Designing an antibody against a Rieske protein from Cytophagales

The surface this antibody covers is made mostly of strands, with neighbouring loops and short stretches of helix, and it mixes hydrophobic side chains with charges of both signs. It belongs to a Rieske (2Fe-2S) protein from Cytophagales, possibly just one domain of it. Everything said here about binding comes from computed structures and predicted outcomes, not from measurements.

The target: MIKLFSSEEEATQQVPLGKSVLLRAADANGEEEKICLSHTKDGFFAVQNTCTHAGEDLHKGFINEQNEIVCPLHSYCFNLKTGHATRGNATSLKTYRLEWKNDEATNQKALFIDL

The starting antibody, an Fv made of VH and VL: VH: QVQLTESGPGLVAPSQSLSITCTVSGFSLTSYEVHWVRQPPGKGLEWLVVIFIDGSTYYNSALKSRLSISKDNSKSQVFLKMNSLQTDDTAMYYCARLGRDDYWGQGTTLTVSS VL: DIELTQSPATLSVTPGDSVSLSCRASQSISNVLHWYQQKSHESPRLLIKYVSQSVSGIPSRFSGSGSGTDFTLSINSVETEDFGMYFCQQSFIEPLTFGGGTKLEIK

Structure prediction before any mutation:
């Protein structure tokens, strides 16, 4: 797993509640992944940043009251936990597992992603 | 083979505008994003802007009010404009395809002087 | 914006020495740190991507390490063609940012 942020404070500063950001990171094969990291009331969720309908940048959309990412151009909705399309006829988004792990050196929980 | 080539005015007076064209070959602007980076003489590299495949953009926040970027996919060209030039905008300007494999243009020098 | 601080600003060495160049980020940038070489009057050249991944055409004497906020470029047995400027660069989060550079010069 790859560390994204060293603390909950750092993660929230970069991704405020209700917001999504684009992150880039390399996977195990050395390939760049573009990740939409979203901060919801239920915590953080990570999905592919490319909308499966027409290739839009999902981080430019918004998070609705059902904790779905809404694509900015065609208003396709996707469940952030499962990646499934909930409005529109689109292939599911790739999801990434996130884990908070205690960092014993700092006594803070760091956010990790499985790419 | 991948190539990027910058073309610009060379010398510009203060308060005027910069317009630089990046012409690319060996790849499509519908498949790769393009970045602009500048380097003042004897100094470090400063990232300016990216234009993504879908035409959306992200600007360096310090320069956002003075920059604009656009592209023409059919002509394989990316256009950078910067307004209200000052002498400290004097730099080498590069366009680049960054990421998995990097390709940089040779750069074009801009001098902002009276 | 994520600030990258490189040290030392200048490193004077004799060919054959092994050296390490430091890059420190103002916040976590995960594994998204790249190293560039720039010689006089040339465009930057990518040496190492994603902390430690090799780049085609780059000599094996260049290697990278680190994670989170602290990163190192190592050059094993410096050769005369290695003198020039070295920059780190992050692309984890926009805006992309570069370090101020380390000049590697002959002693």
């Amino acid at each position: 797993m790859i560390k994204l942020f060293s603390s909950e404070e750092e993660a929230t500063q970069q991704v405020p509640l209700g917001k999504s950001v684009l992150l880039r990171a390399a996977d195990a094969n050395g390939e760049e992944e573009k990740i939409c990291l979203s901060h919801t009331k239920d915590g953080f969720f990570a999905v592919q940043n490319t909308c499966t309908h027409a290739g839009e940048d999902l981080h430019k959309g918004f998070i609705n009251e059902q904790n779905e990412i809404v694509c900015p151009l065609h208003s396709y909705c996707f469940n952030l936990k499962t990646g499934h399309a909930t409005r529109g006829n689109a292939t599911s988004l790739k999801t990434y597992r996130l884990e908070w792990k205690n960092d014993e050196a700092t006594n803070q929980k760091a956010l990790f992603i499985d790419l | 083979q991948v190539q990027l080539t910058e073309s610009g005015p060379g010398l510009v007076a203060p308060s005027q505008s910069l317009s630089i064209t990046c012409t690319v070959s060996g790849f499509s602007l519908t498949s790769y994003e393009v970045h602009w980076v500048r380097q003042p003489p004897g100094k470090g590299l400063e990232w300016l802007v990216v234009i993504f495949i879908d035409g959306s953009t992200y600007y360096n926040s310090a320069l956002k009010s003075r920059l604009s970027i656009s592209k023409d996919n059919s002509k394989s060209q990316v256009f950078l404009k910067m307004n209200s030039l000052q002498t400290d905008d004097t730099a080498m300007y590069y366009c680049a395809r960054l990421g998995r494999d990097d390709y940089w243009g040779q750069g074009t020098t801009l001098t902002v002087s009276s | 914006d994520i600030e990258l601080t490189q040290s030392p600003a200048t490193l004077s060495v004799t060919p054959g020495d092994s050296v390490s160049l430091s890059c420190r980020a103002s916040q976590s940038i995960s594994n998204v740190l790249h190293w560039y070489q720039q010689k006089s009057h040339e465009s930057p050249r990518l040496l190492i991507k994603y902390v430690s991944q090799s780049v085609s055409g780059i000599p094996s004497r260049f290697s990278g390490s680190g994670s989170g906020t602290d990163f190192t470029l190592s050059i094993n047995s410096v050769e005369t063609e290695d003198f020039g400027m070295y920059f780190c660069q992050q692309s984890f989060i926009e805006p992309l940012t570069f370090g101020g550079g380390t000049k590697l010069e002959i002693k």

Numbering runs sequentially along each chain and follows no antibody scheme. Antibody residues are labelled VH or VL, and unlabelled ones are the target's. Each candidate is made from the reference, the best design so far, and compared with it.

The first candidate changes VH aspartate 54 to serine and is predicted to bind better. The aspartate in CDR-H2 sits close to the target's Asp57, like charge against like, whereas the serine hydrogen bonds to it. Trading repulsion for a hydrogen bond probably explains the gain, even though VH Ser56 stops packing on Lys60. This becomes the reference.

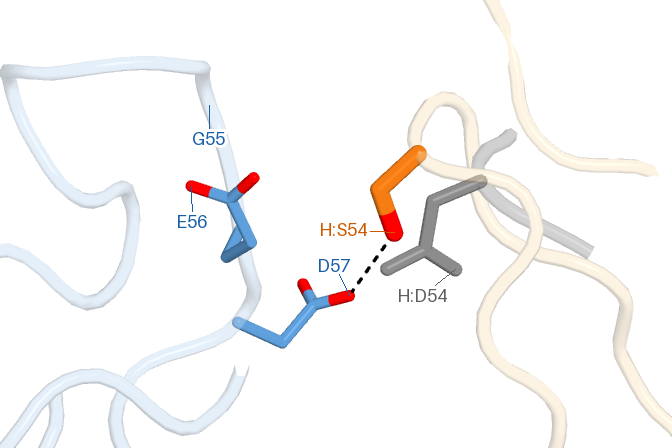
VH aspartate 54 to serine near Gly55, Glu56 and Asp57, with the old side chain gray, the new one orange and the target's residues blue. Dashes in these pictures mark polar contacts in a single prediction; only those that persist from model to model count as bonds in the text.

Changing VH serine 56 to asparagine together with VL leucine 96 to tyrosine is expected to hurt badly. VH Asn56 keeps the hydrogen bond to Asp57, adds one to Glu56 and packs on Lys60. VL Tyr96 packs on and hydrogen bonds to Arg24, which the leucine only grazes. However, VL Glu94 loses its salt bridge to Arg24, and VL Ser28 loses hydrogen bonds to Ser6 and Glu10. The tyrosine may crowd an existing charge pair, but the edits are not tested separately.

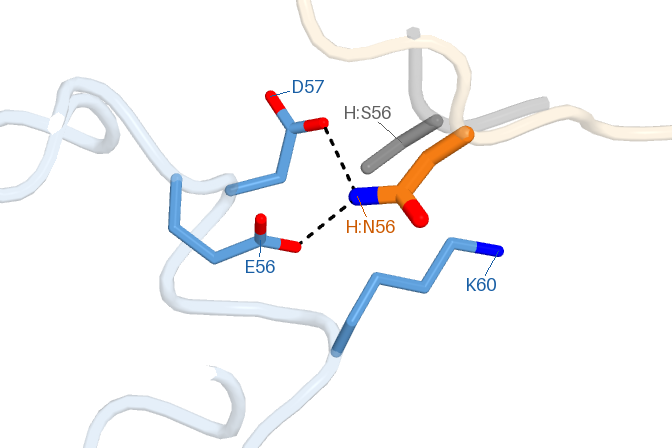
VH serine 56 to asparagine, with Glu56, Asp57 and Lys60.

With VH serine 56 to lysine and VL glutamine 27 to tyrosine, the candidate is far inferior by the score. The lysine gives up the Asp57 hydrogen bond and lies against Lys60, another positive side chain. The tyrosine leaves Gln14 for Glu10 and Gln13. Nearby, VL Ser28 swaps hydrogen bonds to Ser6 and Glu10 for one to the Leu4 backbone, and VL Ile93 trades Phe5 for Val21. Either edit could be responsible.

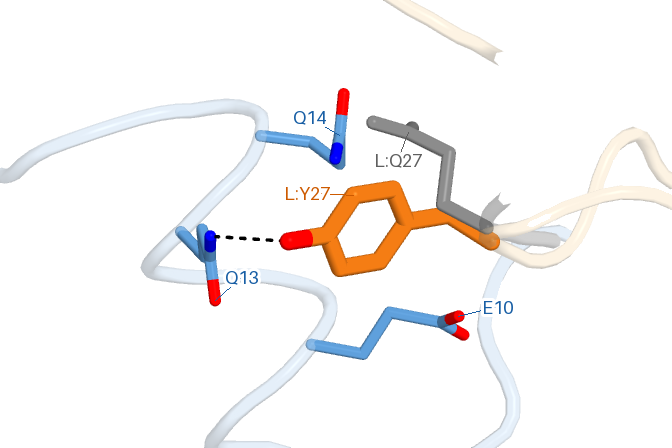
VL glutamine 27 to tyrosine, with Glu10, Gln13 and Gln14.

Next come VL serine 30 to alanine and VL glutamine 53 to phenylalanine, a pair that is expected to help. The alanine gives up a hydrogen bond to the Lys3 backbone. In CDR-L2, where the glutamine only brushes the target, the phenylalanine packs on Asn29 and Gly30, and elsewhere VL Gln27 gains packing on Glu10. A flat ring plausibly suits the exposed backbone of a glycine-containing turn, though the credit belongs to the pair. Both edits enter the reference.

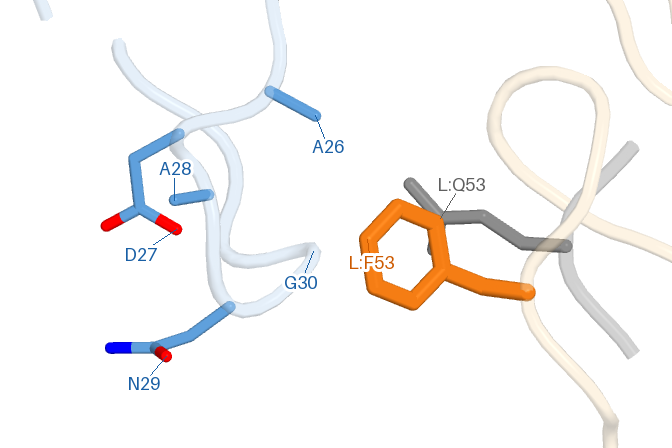
VL glutamine 53 to phenylalanine beside the stretch from Ala26 to Gly30.

VH arginine 100 to leucine is predicted to bind much worse. The arginine reaches from CDR-H3 to form a salt bridge with Glu31, while the leucine makes only glancing contact with Gly30, Glu31 and Glu32. A hydrophobic side chain has little to offer this acidic stretch, and the lost bridge is the likely cost.

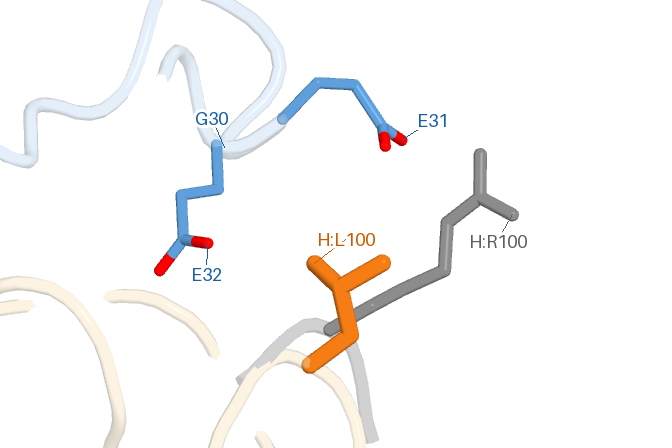
VH arginine 100 to leucine, with Gly30, Glu31 and Glu32.

One position earlier, VH glycine 99 to glutamate leaves predicted binding about the same. The glycine has no consistent contact. The glutamate forms a salt bridge with Lys34 but also approaches Glu32, so attraction and repulsion may cancel. The reference keeps its glycine.

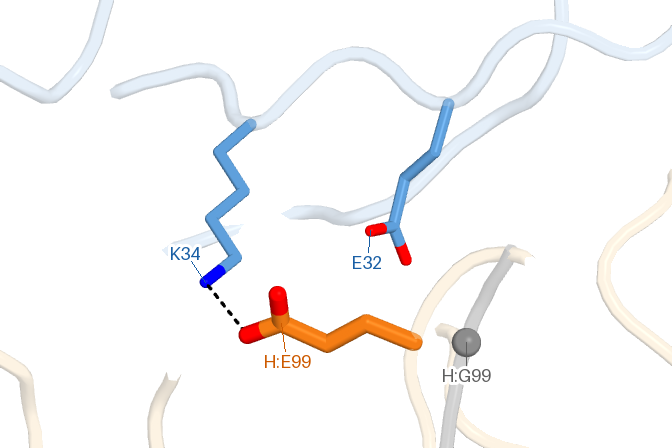
VH glycine 99 to glutamate, with Glu32 and Lys34.

In CDR-L3, VL phenylalanine 92 to aspartate is expected to hurt severely. The phenylalanine packs on Leu4, Phe5 and Leu23, and its backbone hydrogen bonds to that of Arg24. With aspartate, the prediction no longer places the antibody reliably. Replacing the ring with a small charged group presumably removes a hydrophobic anchor.

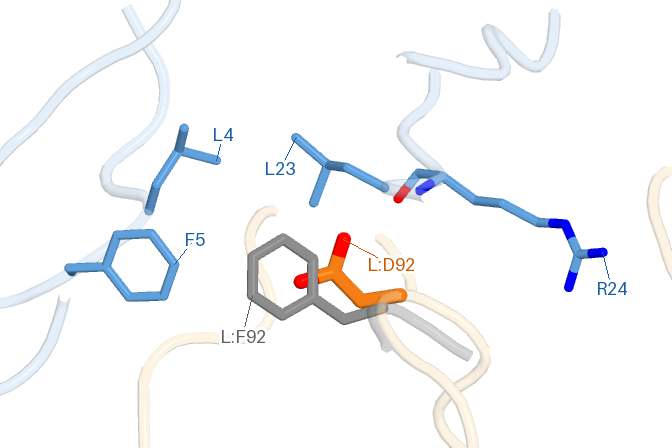
VL phenylalanine 92 to aspartate, with Leu4, Phe5, Leu23 and Arg24.

Combining VH serine 54 to glutamate with VL asparagine 31 to lysine gives a candidate far inferior by the score. Its placement is too uncertain to read new contacts from. The glutamate would bring negative charge back beside Asp57, and the lysine replaces a residue that packs on Ala26 and hydrogen bonds to its backbone. Both are plausible liabilities.

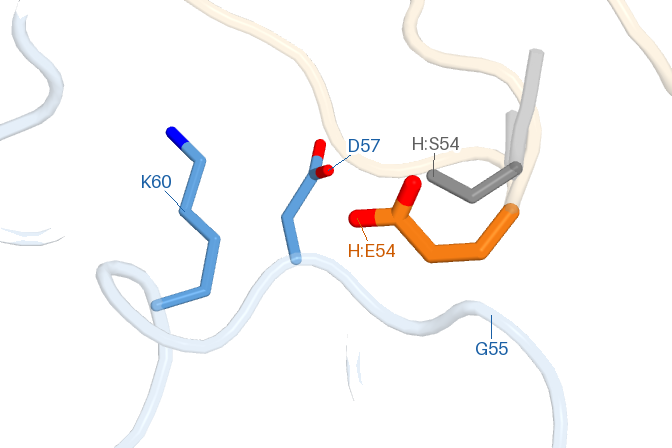
VH serine 54 to glutamate, with Gly55, Asp57 and Lys60.

At the same positions, VH serine 54 to tyrosine and VL asparagine 31 to histidine are predicted to bind worse. The tyrosine exchanges the Asp57 hydrogen bond for one to the Ala54 backbone and packs on Gly55 and Glu56. The histidine leaves Ala26 and just brushes Ile2, while VL Ser28 loses hydrogen bonds to Ser6 and Glu10. The new packing apparently does not repay these losses.

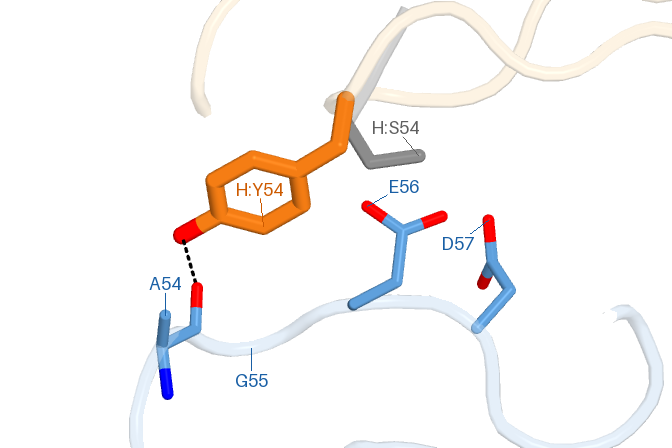
VH serine 54 to tyrosine, with Ala54, Gly55, Glu56 and Asp57.

On its own, VL asparagine 31 to phenylalanine is expected to hurt a great deal. The ring packs on Ile2 and abandons Ala26. Other contacts go too, including the hydrogen bonds from VL Ser28 to Ser6 and from VH Ser56 to Asp57. This single edit suggests that the compact amide, bonded to the target's backbone, helps seat the antibody.

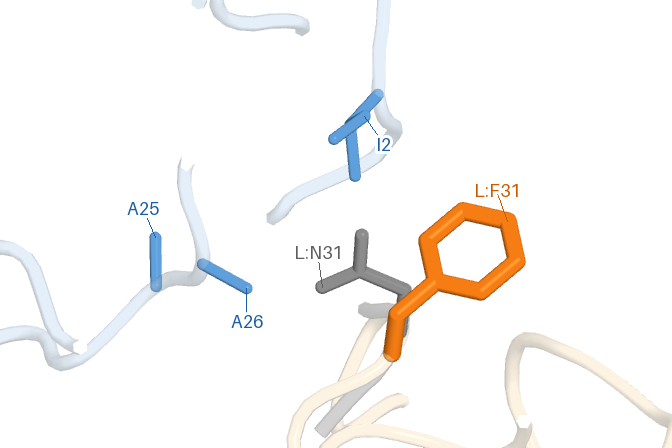
VL asparagine 31 to phenylalanine, with Ile2, Ala25 and Ala26.

VL isoleucine 93 to valine is inferior by the score. The isoleucine packs on Phe5, Gln14 and Leu23, but the valine, one carbon smaller, retains only Gln14. VL Gln27 also loses its packing on Glu10 and Gln14. The extra reach seems necessary to meet the hydrophobic patch.

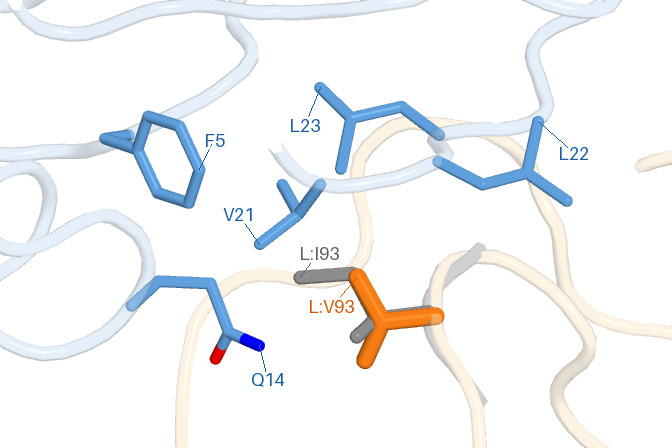
VL isoleucine 93 to valine, with Phe5, Gln14 and Leu23.

A candidate carrying VL serine 28 to proline and VL serine 91 to arginine is predicted to bind worse. VL Ser28 hydrogen bonds to Ser6 and Glu10 and also engages Glu10 through its backbone. Proline, with neither a hydroxyl nor a backbone NH, packs on Lys3 and Ser6 instead. The arginine, like the serine it replaces, hardly reaches Arg24. VL Asn31 loses its bond to Ala26 and VL Ile93 comes off Phe5, suggesting that the pair unsettles the VL loops.

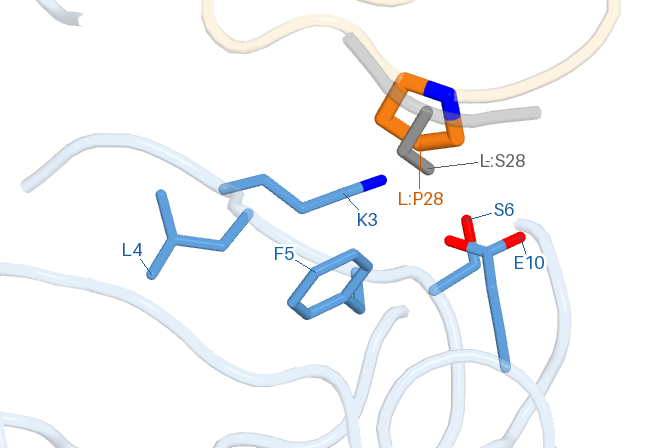
VL serine 28 to proline, with Lys3, Ser6 and Glu10.

Back in CDR-H2, VH threonine 57 to tyrosine is expected to make little difference. Both residues hydrogen bond to Lys60 through their backbone, which probably explains why the side chain matters so little. The threonine stays.

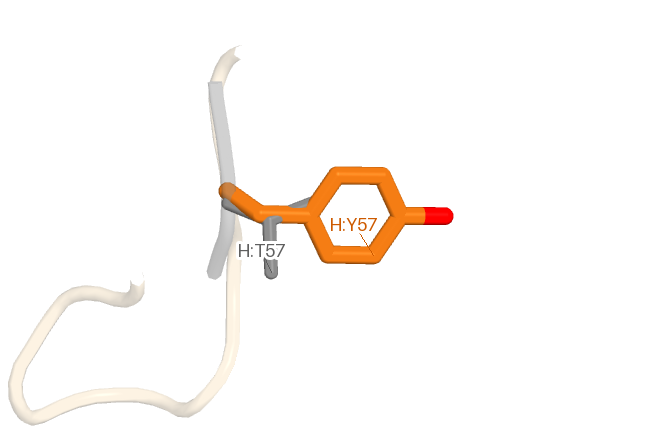
VH threonine 57 to tyrosine, with no target residue close enough to be drawn.

Pairing VH glycine 99 to tyrosine with VL serine 28 to glycine is far inferior by the score. The tyrosine adds packing on Glu32 and Lys34. The new glycine, though, has none of the serine's hydrogen bonds to Ser6 and Glu10, and VL Gln27 stops packing on Glu10 and Gln14. A loosened CDR-L1 is a reasonable explanation, although the tyrosine may contribute.

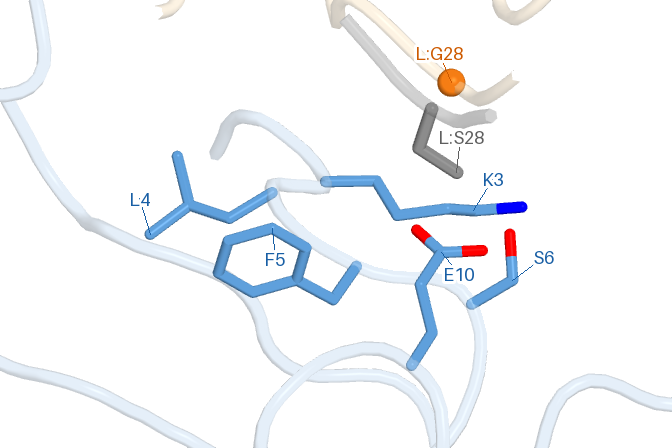
VL serine 28 to glycine, with Ser6 and Glu10.

VL serine 28 to asparagine plus VL isoleucine 93 to proline is predicted to bind much worse. The asparagine bonds to the backbone of Lys3 and Leu4 in place of Ser6 and Glu10, and the proline loses Phe5 and Leu23 and scarcely meets Gln14. VL Lys49 gains a salt bridge to Glu31, but VH Ser54 and VH Ser56 both let go of Asp57. Changes that distant suggest a shift of the whole antibody.

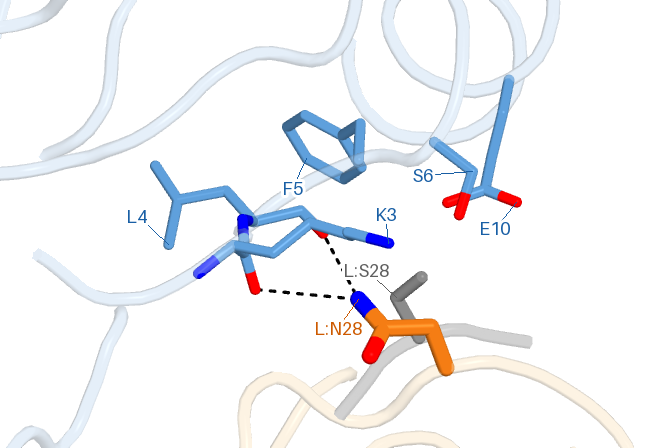
VL serine 28 to asparagine, with Lys3, Leu4, Ser6 and Glu10.

Together, VH serine 54 to alanine and VL phenylalanine 92 to tryptophan are expected to hurt greatly. No dependable arrangement of the complex emerges, so contacts cannot explain the result. Alanine lacks the hydroxyl that bonds to Asp57, and tryptophan may be too large for the site on Leu4, Phe5 and Leu23, but neither idea is tested alone.

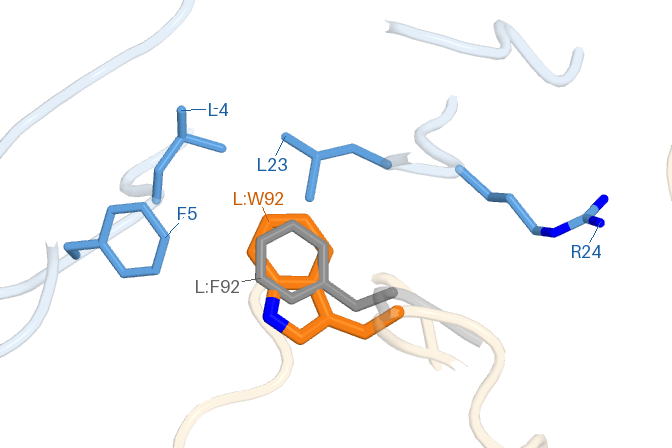
VL phenylalanine 92 to tryptophan, with Leu4, Phe5, Leu23 and Arg24.

The candidate with VH serine 56 to asparagine and VL valine 32 to alanine is superior by the score. The asparagine keeps the serine's contacts with Asp57 and Lys60 and adds a hydrogen bond to Glu56. The alanine gives up the valine's packing on Arg24 and Ala25, while VL Tyr50 gains Ala25 and VL Phe53 gains Ala28, perhaps because CDR-L2 can settle closer. Neither edit is isolated, but the result points to VL Tyr96 as the likelier problem in the earlier pairing with VH Asn56. Both edits are kept.

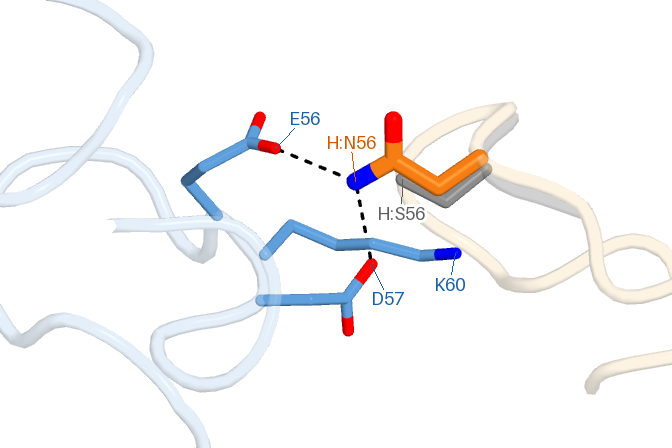
VH serine 56 to asparagine, with Glu56, Asp57 and Lys60.

That candidate is the best overall, predicted to bind far better than the start and modelled with a confident interface. Its edits leave it with VH Ser54, VH Asn56, VL Ala30, VL Ala32 and VL Phe53.

The final design: VH: QVQLTESGPGLVAPSQSLSITCTVSGFSLTSYEVHWVRQPPGKGLEWLVVIFISGNTYYNSALKSRLSISKDNSKSQVFLKMNSLQTDDTAMYYCARLGRDDYWGQGTTLTVSS VL: DIELTQSPATLSVTPGDSVSLSCRASQSIANALHWYQQKSHESPRLLIKYVSFSVSGIPSRFSGSGSGTDFTLSINSVETEDFGMYFCQQSFIEPLTFGGGTKLEIK

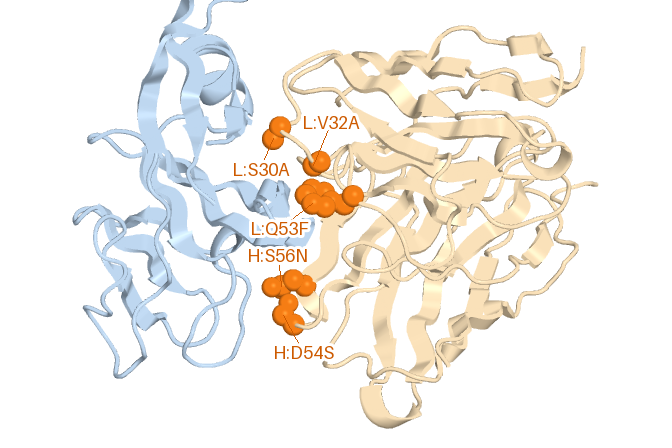
The final complex, with the target pale blue, the antibody pale orange and the side chains that differ from the start as orange spheres.

Against this target, the predictions favor a hydrophobic anchor surrounded by well-matched polar contacts. VL Phe92 and VL Ile93 cover the patch formed by Leu4, Phe5 and Leu23, where adding charge at the first or trimming the second is expected to hurt. In CDR-L1 they favor compact hydrogen-bonding residues, VL Ser28 at Glu10 and VL Asn31 at the Ala26 backbone, although the evidence for the serine comes only from paired edits. The best design also lays the rings of VL Tyr50 and VL Phe53 along the stretch from Ala25 to Glu32, with small alanines in nearby CDR-L1.

For the charged surface, the predictions favor keeping VH Arg100 opposite Glu31, and the best design retains VH Glu33 against Arg24 and Lys34 and VL Glu94 against Arg24. Around Glu56 and Asp57, they favor small neutral donors such as VH Ser54 and VH Asn56. What they discourage is negative charge beside Asp57, bulk in place of VL Asn31, and new contacts that come at the expense of established ones.